# Reading a nanobody interface with RutC

The target is RutC, a bacterial aminoacrylate peracid reductase.

Target sequence: MPKEYINPPGLSKSGYYTRILSITRPSKLIYIAGQVPSDENGKPVHVGDIRSQFIAVLDALTVQLQAAGATWDDVVFRRAYAVDVPAFVEHCVRDETFPAPWSREHPSPSTLIGVTALANPSFLIELEIAAVIGD

Starting nanobody: EVQLVESGGGLVQPGGSLTLSCAASGSNISNSFLAWYRQAPGKKRELVAGISRKGITLYMDSVKGRFTISRDNAKNSVYLQMNSLRAEDTAVYYCTALVFLTYRGGTKTYWGQGTLVTVSS

Here is the predicted structure of the unmutated complex.
């Protein structure tokens, strides 16, 4: 399954995403619902703490990737929804100590969107991902 | 770098129990997804059980209700309690740690050397 990471000349580059990811002959496409920082009963966790909330989101996504037979290296798209984009960037993107599961060398394409609110006012962040597995 | 050492394998009769232990060294695994894999002769390696940093567990269908994964972050260890063992549970069992890399981002999976479990009359 060839993967091509493409940043066209003349467009800016970022260590957080790649502009284009082209995939040839995929075997399995995996779509994982957007995850919010909730416990097993759906109640918000780490209220007011976007860093800890995003870690909880990534923890849930790790379980779901494993359940689907995938790893974080198989993730081909990320979409983040944040109530406070500057705070998310400061604490979860620019913070070098943040335990991000994607590589800065070959990051997937990504979209970051600011929203007025998520499904519960205590959720500061939601992340949805797609993954692809080859033979 | 993380080093993982499994213990607790051995010979057991059908219906018996074993507890597998895995001790990590080299770094703290409290922020890692931990799992047990197994490989029987002539078969592909398969995920048996997993446990997230926040304690969310995952089991393959054939072991659900019989096996229990747990973690002890203070001892830097993960365990697999195996009850009601069957002949088809005979395999080499591997401890794994999926570590989140803080400097460059990304993940890395570390594997132990494996411990043999034999279920035989």
């Amino acid at each position: 399954m060839p993967k091509e990471y493409i940043n066209p000349p003349g467009l800016s580059k970022s260590g957080y995403y790649t502009r284009i990811l082209s995939i040839t002959r995929p075997s399995k496409l995996i779509y994982i619902a957007g995850q919010v920082p909730s416990d097993e009963n759906g109640k918000p966790v780490h209220v007011g703490d976007i860093r800890s909330q995003f870690i909880a989101v990534l923890d849930a996504l790790t379980v779901q990737l494993q359940a689907a037979g995938a790893t974080w290296d198989d993730v081909v798209f990320r979409r983040a929804y944040a109530v406070d984009v500057p705070a998310f960037v400061e604490h979860c993107v620019r913070d070098e100590t943040f335990p991000a599961p994607w590589s800065r060398e070959h990051p997937s394409p990504s979209t970051l969107i600011g929203v007025t609110a998520l499904a519960n006012p205590s959720f500061l962040i939601e992340l949805e991902i797609a993954a692809v597995i080859g033979d | 770098e993380v080093q993982l050492v499994e213990s607790g394998g051995g010979l057991v009769q059908p219906g018996g129990s074993l507890t597998l232990s895995c001790a990590a060294s080299g770094s703290n695994i409290s922020n890692s997804f931990l799992a047990w894999y197994r490989q029987a002769p002539g078969k592909k390696r398969e995920l048996v059980a997993g446990i997230s940093r926040k304690g969310i567990t995952l089991y393959m269908d054939s072991v659900k209700g019989r096996f229990t994964i747990s973690r002890d972050n203070a001892k830097n260890s993960v365990y697999l309690q195996m009850n009601s063992l069957r002949a088809e549970d005979t395999a080499v069992y591997y401890c794994t740690a999926l570590v989140f890399l803080t400097y460059r981002g990304g993940t890395k999976t570390y594997w132990g050397q494996g411990t043999l479990v034999t279920v035989s009359s």

Residues are numbered sequentially along each chain, not by an antibody scheme. Every structure and every effect on binding here is computed by a predictive model, not measured.

The starting binder covers a target helix and a neighbouring loop. On the helix, its CDR2 residues Ser52, Arg53 and Lys54 gather around target Asp59. Binder Phe33, Ile56 and Leu58 cover target Thr62, Val63, Gln66 and Ala67, and framework Tyr37 hydrogen-bonds to that glutamine. CDR3 follows the target loop from Thr97 to Glu105. Each mutant is compared with the parent sequence, meaning the best design so far.

## 1. Gly106Trp

With Gly106Trp in CDR3, predicted affinity falls sharply. The glycine forms backbone hydrogen bonds with target Ala100 and Trp102, whereas the mutant cannot be placed reliably. Backbones this close probably leave no room for an indole ring.

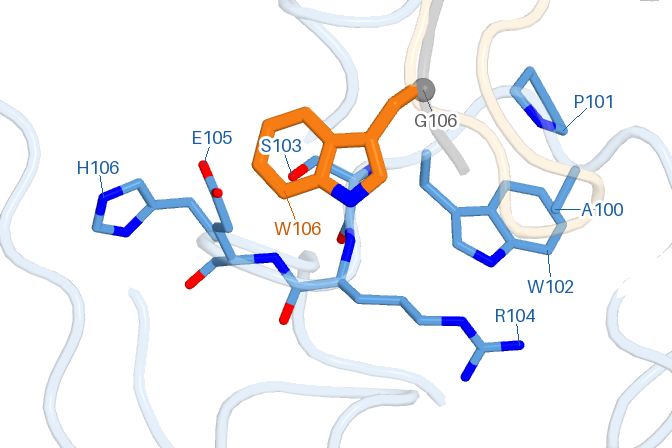
Gly106Trp overlaid on the parent pose, with the old residue gray, the new side chain orange and target Ala100 through His106 blue. Here and below, any dashes link polar atoms that lie close in one sampled model; some don't hold up in repeat predictions, and the text doesn't count them.

## 2. Arg53Asn

Arg53Asn in CDR2 brings a large fall in predicted affinity. The arginine lies against target Asp59 and forms a salt bridge with it. Short, neutral asparagine offers neither that charge nor much packing surface, though the mutant's uncertain pose leaves the cause open.

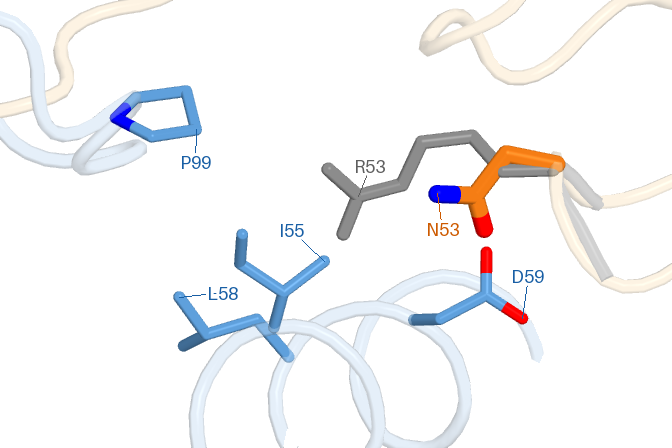
Arg53Asn overlaid on the parent pose beside target Ile55, Leu58, Asp59 and Pro99.

## 3. Gly105His

Predicted affinity falls steeply with Gly105His in CDR3. The glycine only grazes target Ala100, Trp102 and Ser103, and the mutant has no dependable placement. These contacts do not explain the loss.

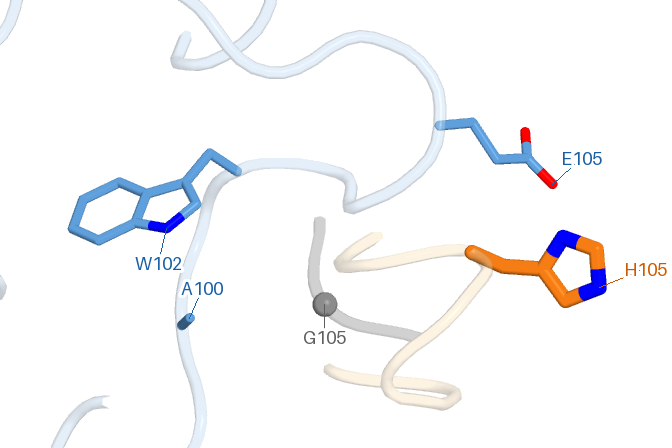
Gly105His overlaid on the parent pose near target Ala100, Trp102 and Glu105.

## 4. Phe100Ile

Phe100Ile in CDR3 makes predicted affinity fall. The phenylalanine rests against target Pro99 and Pro101, and aromatic faces generally pair well with proline rings. The mutant's pose is uncertain, but the result suggests that hydrophobicity alone is insufficient.

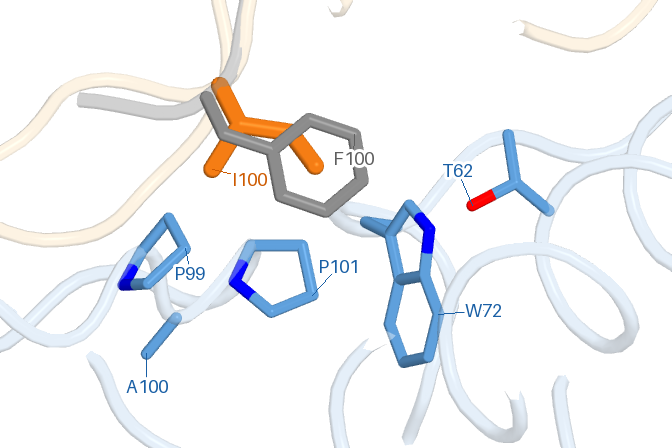
Phe100Ile among target Thr62, Trp72, Pro99 and Pro101.

## 5. Gly105Glu

For Gly105Glu, predicted affinity falls far below that of the parent sequence. A light touch on the target loop gives way to an unresolved binding mode. Negative charge may be unwelcome here, but no contact establishes this.

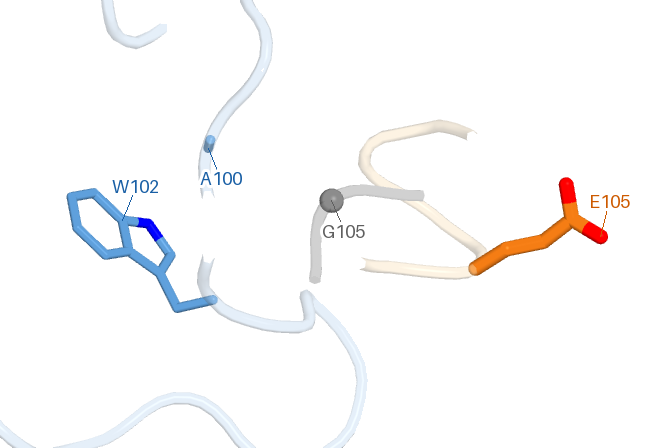
Gly105Glu overlaid on the parent pose near target Ala100 and Trp102.

## 6. Phe100Val

Phe100Val produces a steep fall in predicted affinity. No trustworthy arrangement emerges to replace the ring's contacts with target Pro99 and Pro101. Valine is plausibly too short to span them.

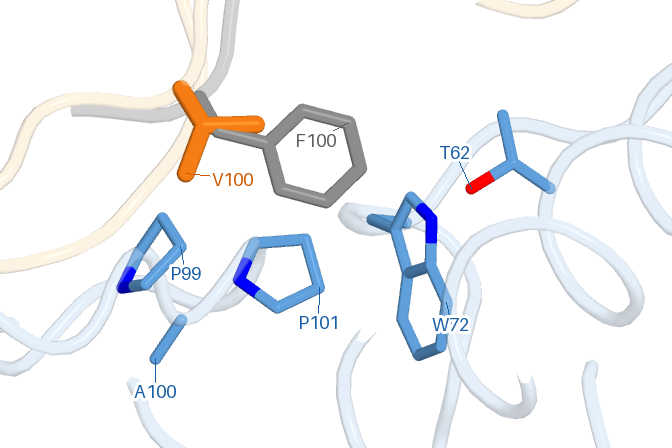
Phe100Val beside target Thr62, Trp72, Pro99 and Pro101.

## 7. Phe100Ala

Predicted affinity falls heavily with Phe100Ala. Only a methyl group remains where the ring meets the target prolines, and the mutant's position is unclear. Lost packing is the likely cost.

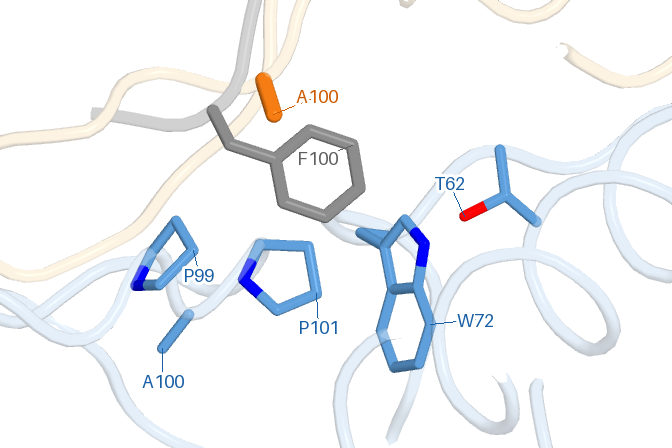
Phe100Ala with target Thr62, Trp72, Pro99 and Pro101.

## 8. Ile56Ala

With Ile56Ala in CDR2, predicted affinity falls. The isoleucine covers Val63 on the target helix. Alanine probably leaves that nonpolar surface exposed, although the mutant cannot be positioned with confidence.

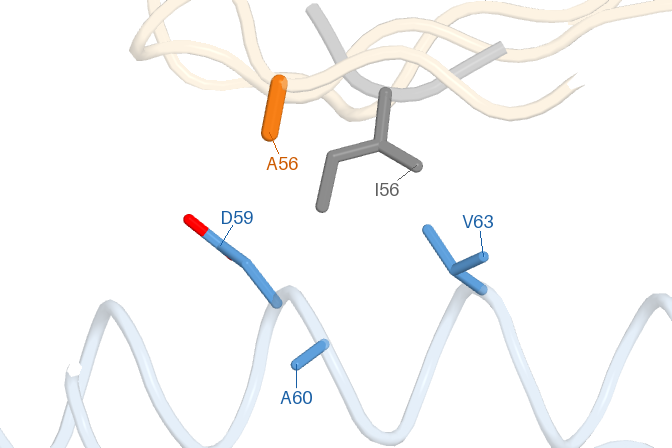
Ile56Ala near target Asp59, Ala60 and Val63.

## 9. Gly106Phe

Gly106Phe causes a large fall in predicted affinity. The parent sequence pairs its backbone with target Ala100 and Trp102 here, while the mutant finds no convincing fit. As with tryptophan, crowding is a reasonable inference.

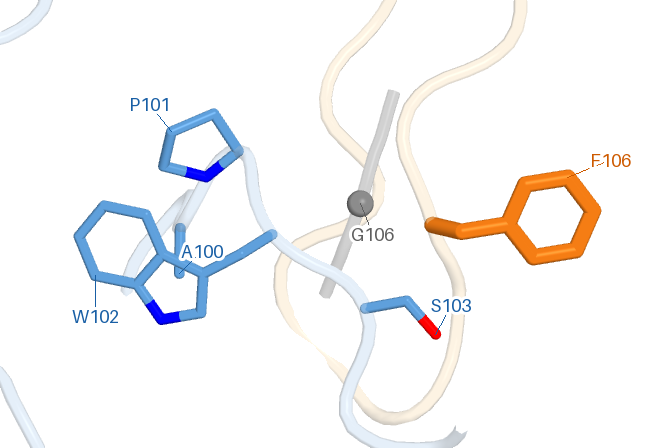
Gly106Phe overlaid on the parent pose along target Ala100 through Ser103.

## 10. Lys54Thr

With Lys54Thr in CDR2, predicted affinity rises sharply. The lysine hydrogen-bonds to target His46 and meets target Asp59 through packing and a backbone hydrogen bond. Threonine exchanges these for a side-chain hydrogen bond to Asp59. A short hydroxyl-bearing side chain may hold the carboxylate with less loss of freedom than a long, flexible one. This mutant becomes the parent sequence.

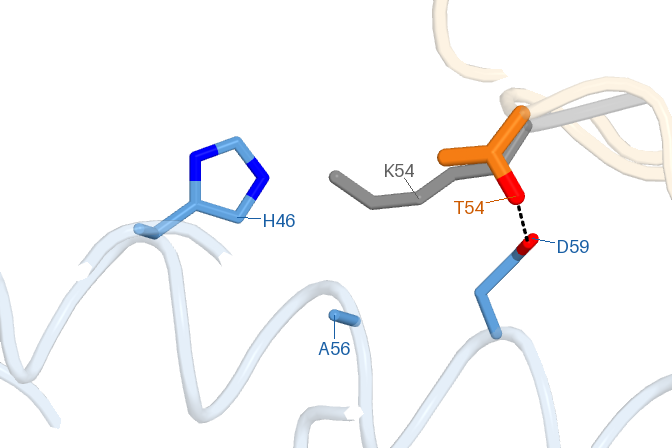
Lys54Thr with target His46, Ala56 and Asp59.

## 11. Gly106Ala

Predicted affinity falls with Gly106Ala. Alanine keeps the backbone bonds to target Ala100 and Trp102 and adds contact with target Ser103, but binder Arg104 loses its backbone pairing with target Arg104. Even a methyl group seems to disturb the neighbouring chain.

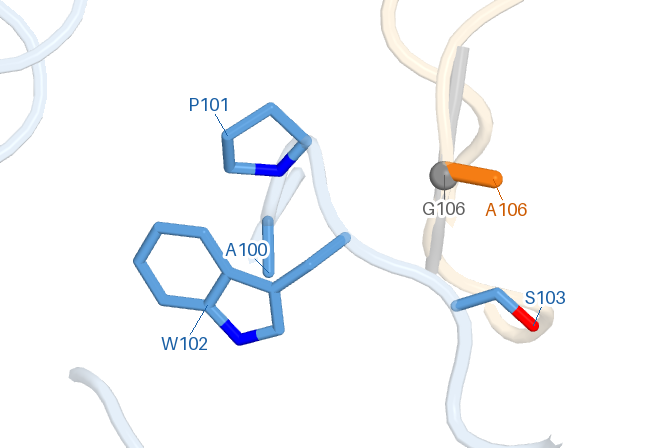
Gly106Ala beside target Ala100 through Ser103.

## 12. Arg53Leu

Arg53Leu makes predicted affinity rise. In the current parent sequence, the arginine touches target Ile55 and hydrogen-bonds to its backbone, so there is no longer a salt bridge to lose. Leucine lies against target Asp59 and bonds to it through its own backbone.

Elsewhere, binder Thr54 gains a backbone bond to Asp59, binder Leu58 reaches target Val63 and binder Phe100 reaches target Trp72, while binder Tyr103 loses contact with target Thr97. Leucine and arginine both have a nonpolar stretch that asparagine lacks, which may be what this position needs. The edit is carried forward with Lys54Thr.

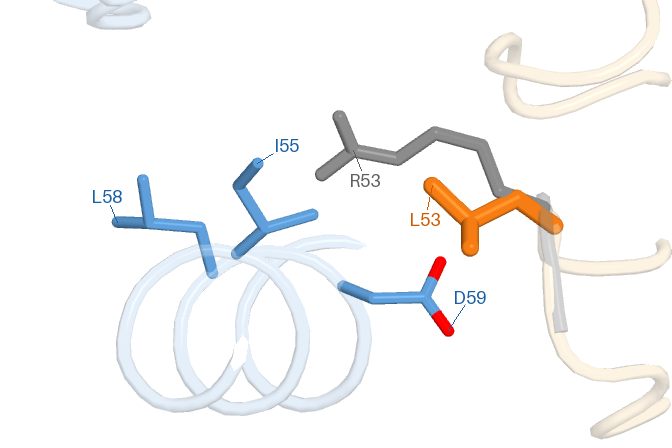
Arg53Leu with target Ile55, Leu58 and Asp59.

## 13. Phe100Ile

When Phe100Ile is made in the updated parent sequence, predicted affinity falls again. The ring spans target Leu58, Trp72, Pro99 and Pro101, of which isoleucine retains only Pro99. Binder Thr54 gains packing against target Asp59, but binder Thr102 leaves Pro99 and binder Tyr103 loses its backbone bond with target Glu96. The ring therefore appears to help seat the rest of CDR3.

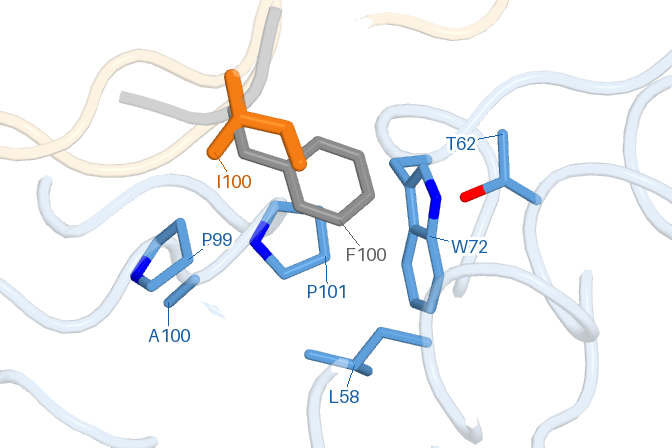
Phe100Ile among target Leu58, Trp72, Pro99 and Pro101.

## 14. Leu58Tyr

Leu58Tyr in the binder's CDR2 leads to a fall in predicted affinity. Leucine contacts target Val63, Gln66 and Ala67, while tyrosine keeps only Ala67. The rigid ring probably follows the helix less closely, and a new contact between binder Ile56 and target Ala60 does not compensate.

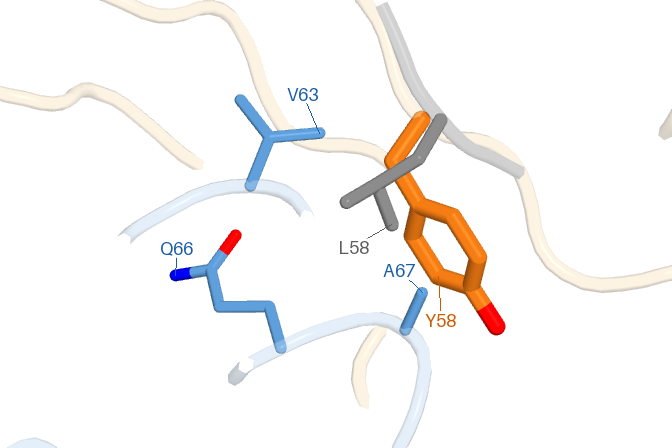
Binder Leu58Tyr beside target Val63, Gln66 and Ala67.

## 15. Gly105Lys

Predicted affinity rises with Gly105Lys. Like glycine, lysine merely brushes target Trp102 and Ser103, so the benefit may be indirect. Binder Arg104 gains a hydrogen bond to the backbone of target Gly15 and packing against target Tyr16, though it also nears the like-charged target Arg104. Binder Thr102 loses contact with target Pro99, and binder Gly106 loses its bond to target Ala100.

The contrast with histidine and glutamate could reflect lysine's flexibility and positive charge, but those mutants come from a different parent sequence. This edit is kept.

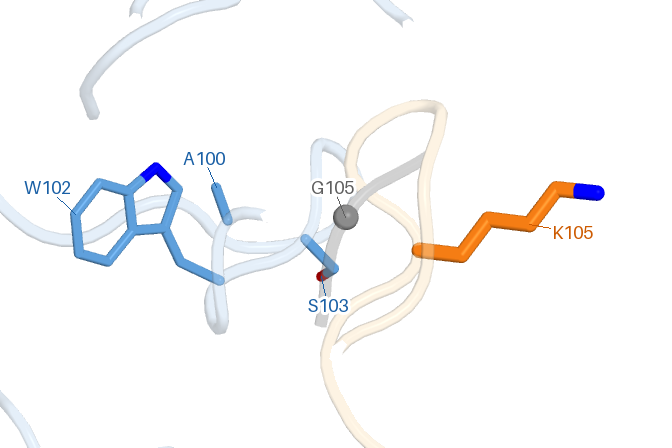
Gly105Lys near target Ala100, Trp102 and Ser103.

## 16. Phe100Ser

With Phe100Ser, predicted affinity falls. Serine still touches target Pro99 and Pro101 but misses target Leu58 and Trp72, suggesting that reaching those hydrophobic side chains is part of the ring's value.

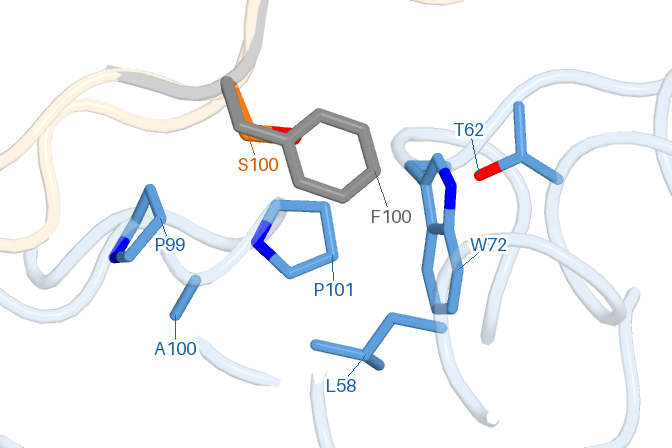
Phe100Ser with target Leu58, Trp72, Pro99 and Pro101.

## 17. Gly106Arg

Gly106Arg brings a steep fall in predicted affinity. The glycine now only skims target Ala100 through Ser103, yet replacing it leaves no reliable pose. Its small size or backbone freedom probably matters even where direct contact is light.

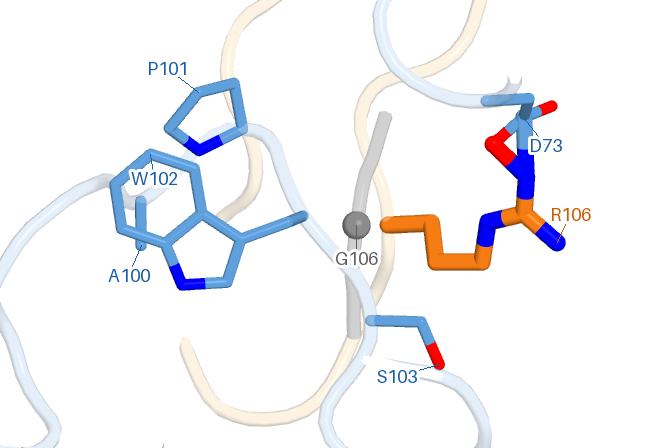
Gly106Arg near target Asp73 and Ala100 through Ser103.

## What RutC wants from a binder

The best design combines Arg53Leu, Lys54Thr and Gly105Lys. Its interface is confidently modelled, and its predicted affinity is far above that of the start.

Final sequence: EVQLVESGGGLVQPGGSLTLSCAASGSNISNSFLAWYRQAPGKKRELVAGISLTGITLYMDSVKGRFTISRDNAKNSVYLQMNSLRAEDTAVYYCTALVFLTYRKGTKTYWGQGTLVTVSS

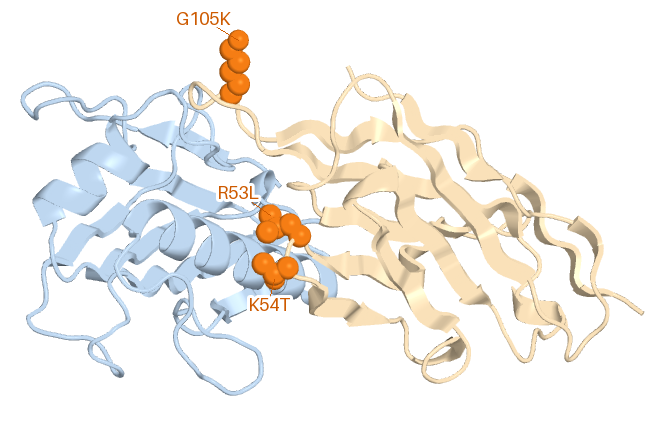
The final complex, with the target pale blue, the binder pale orange and side chains that differ from the start as orange spheres.

At the target helix, the predictions favor neutral partners for Asp59: a small hydroxyl side chain at binder position 54, alongside Ser52, and leucine at 53. They also favor branched aliphatic residues at binder positions 56 and 58, over target Val63. Binder Phe33 and Tyr37 complete this face, although no mutant tests them or Ser52.

At the target loop, the predictions favor phenylalanine at binder position 100, spanning target Leu58, Trp72, Pro99 and Pro101. Binder Tyr103 and Arg104 pair with the target backbone, followed preferably by lysine at 105 and glycine at 106. On the same computed evidence, the binder should avoid asparagine at 53, alanine at 56, tyrosine at 58, smaller nonaromatic residues at 100, histidine or glutamate at 105, and added bulk at 106.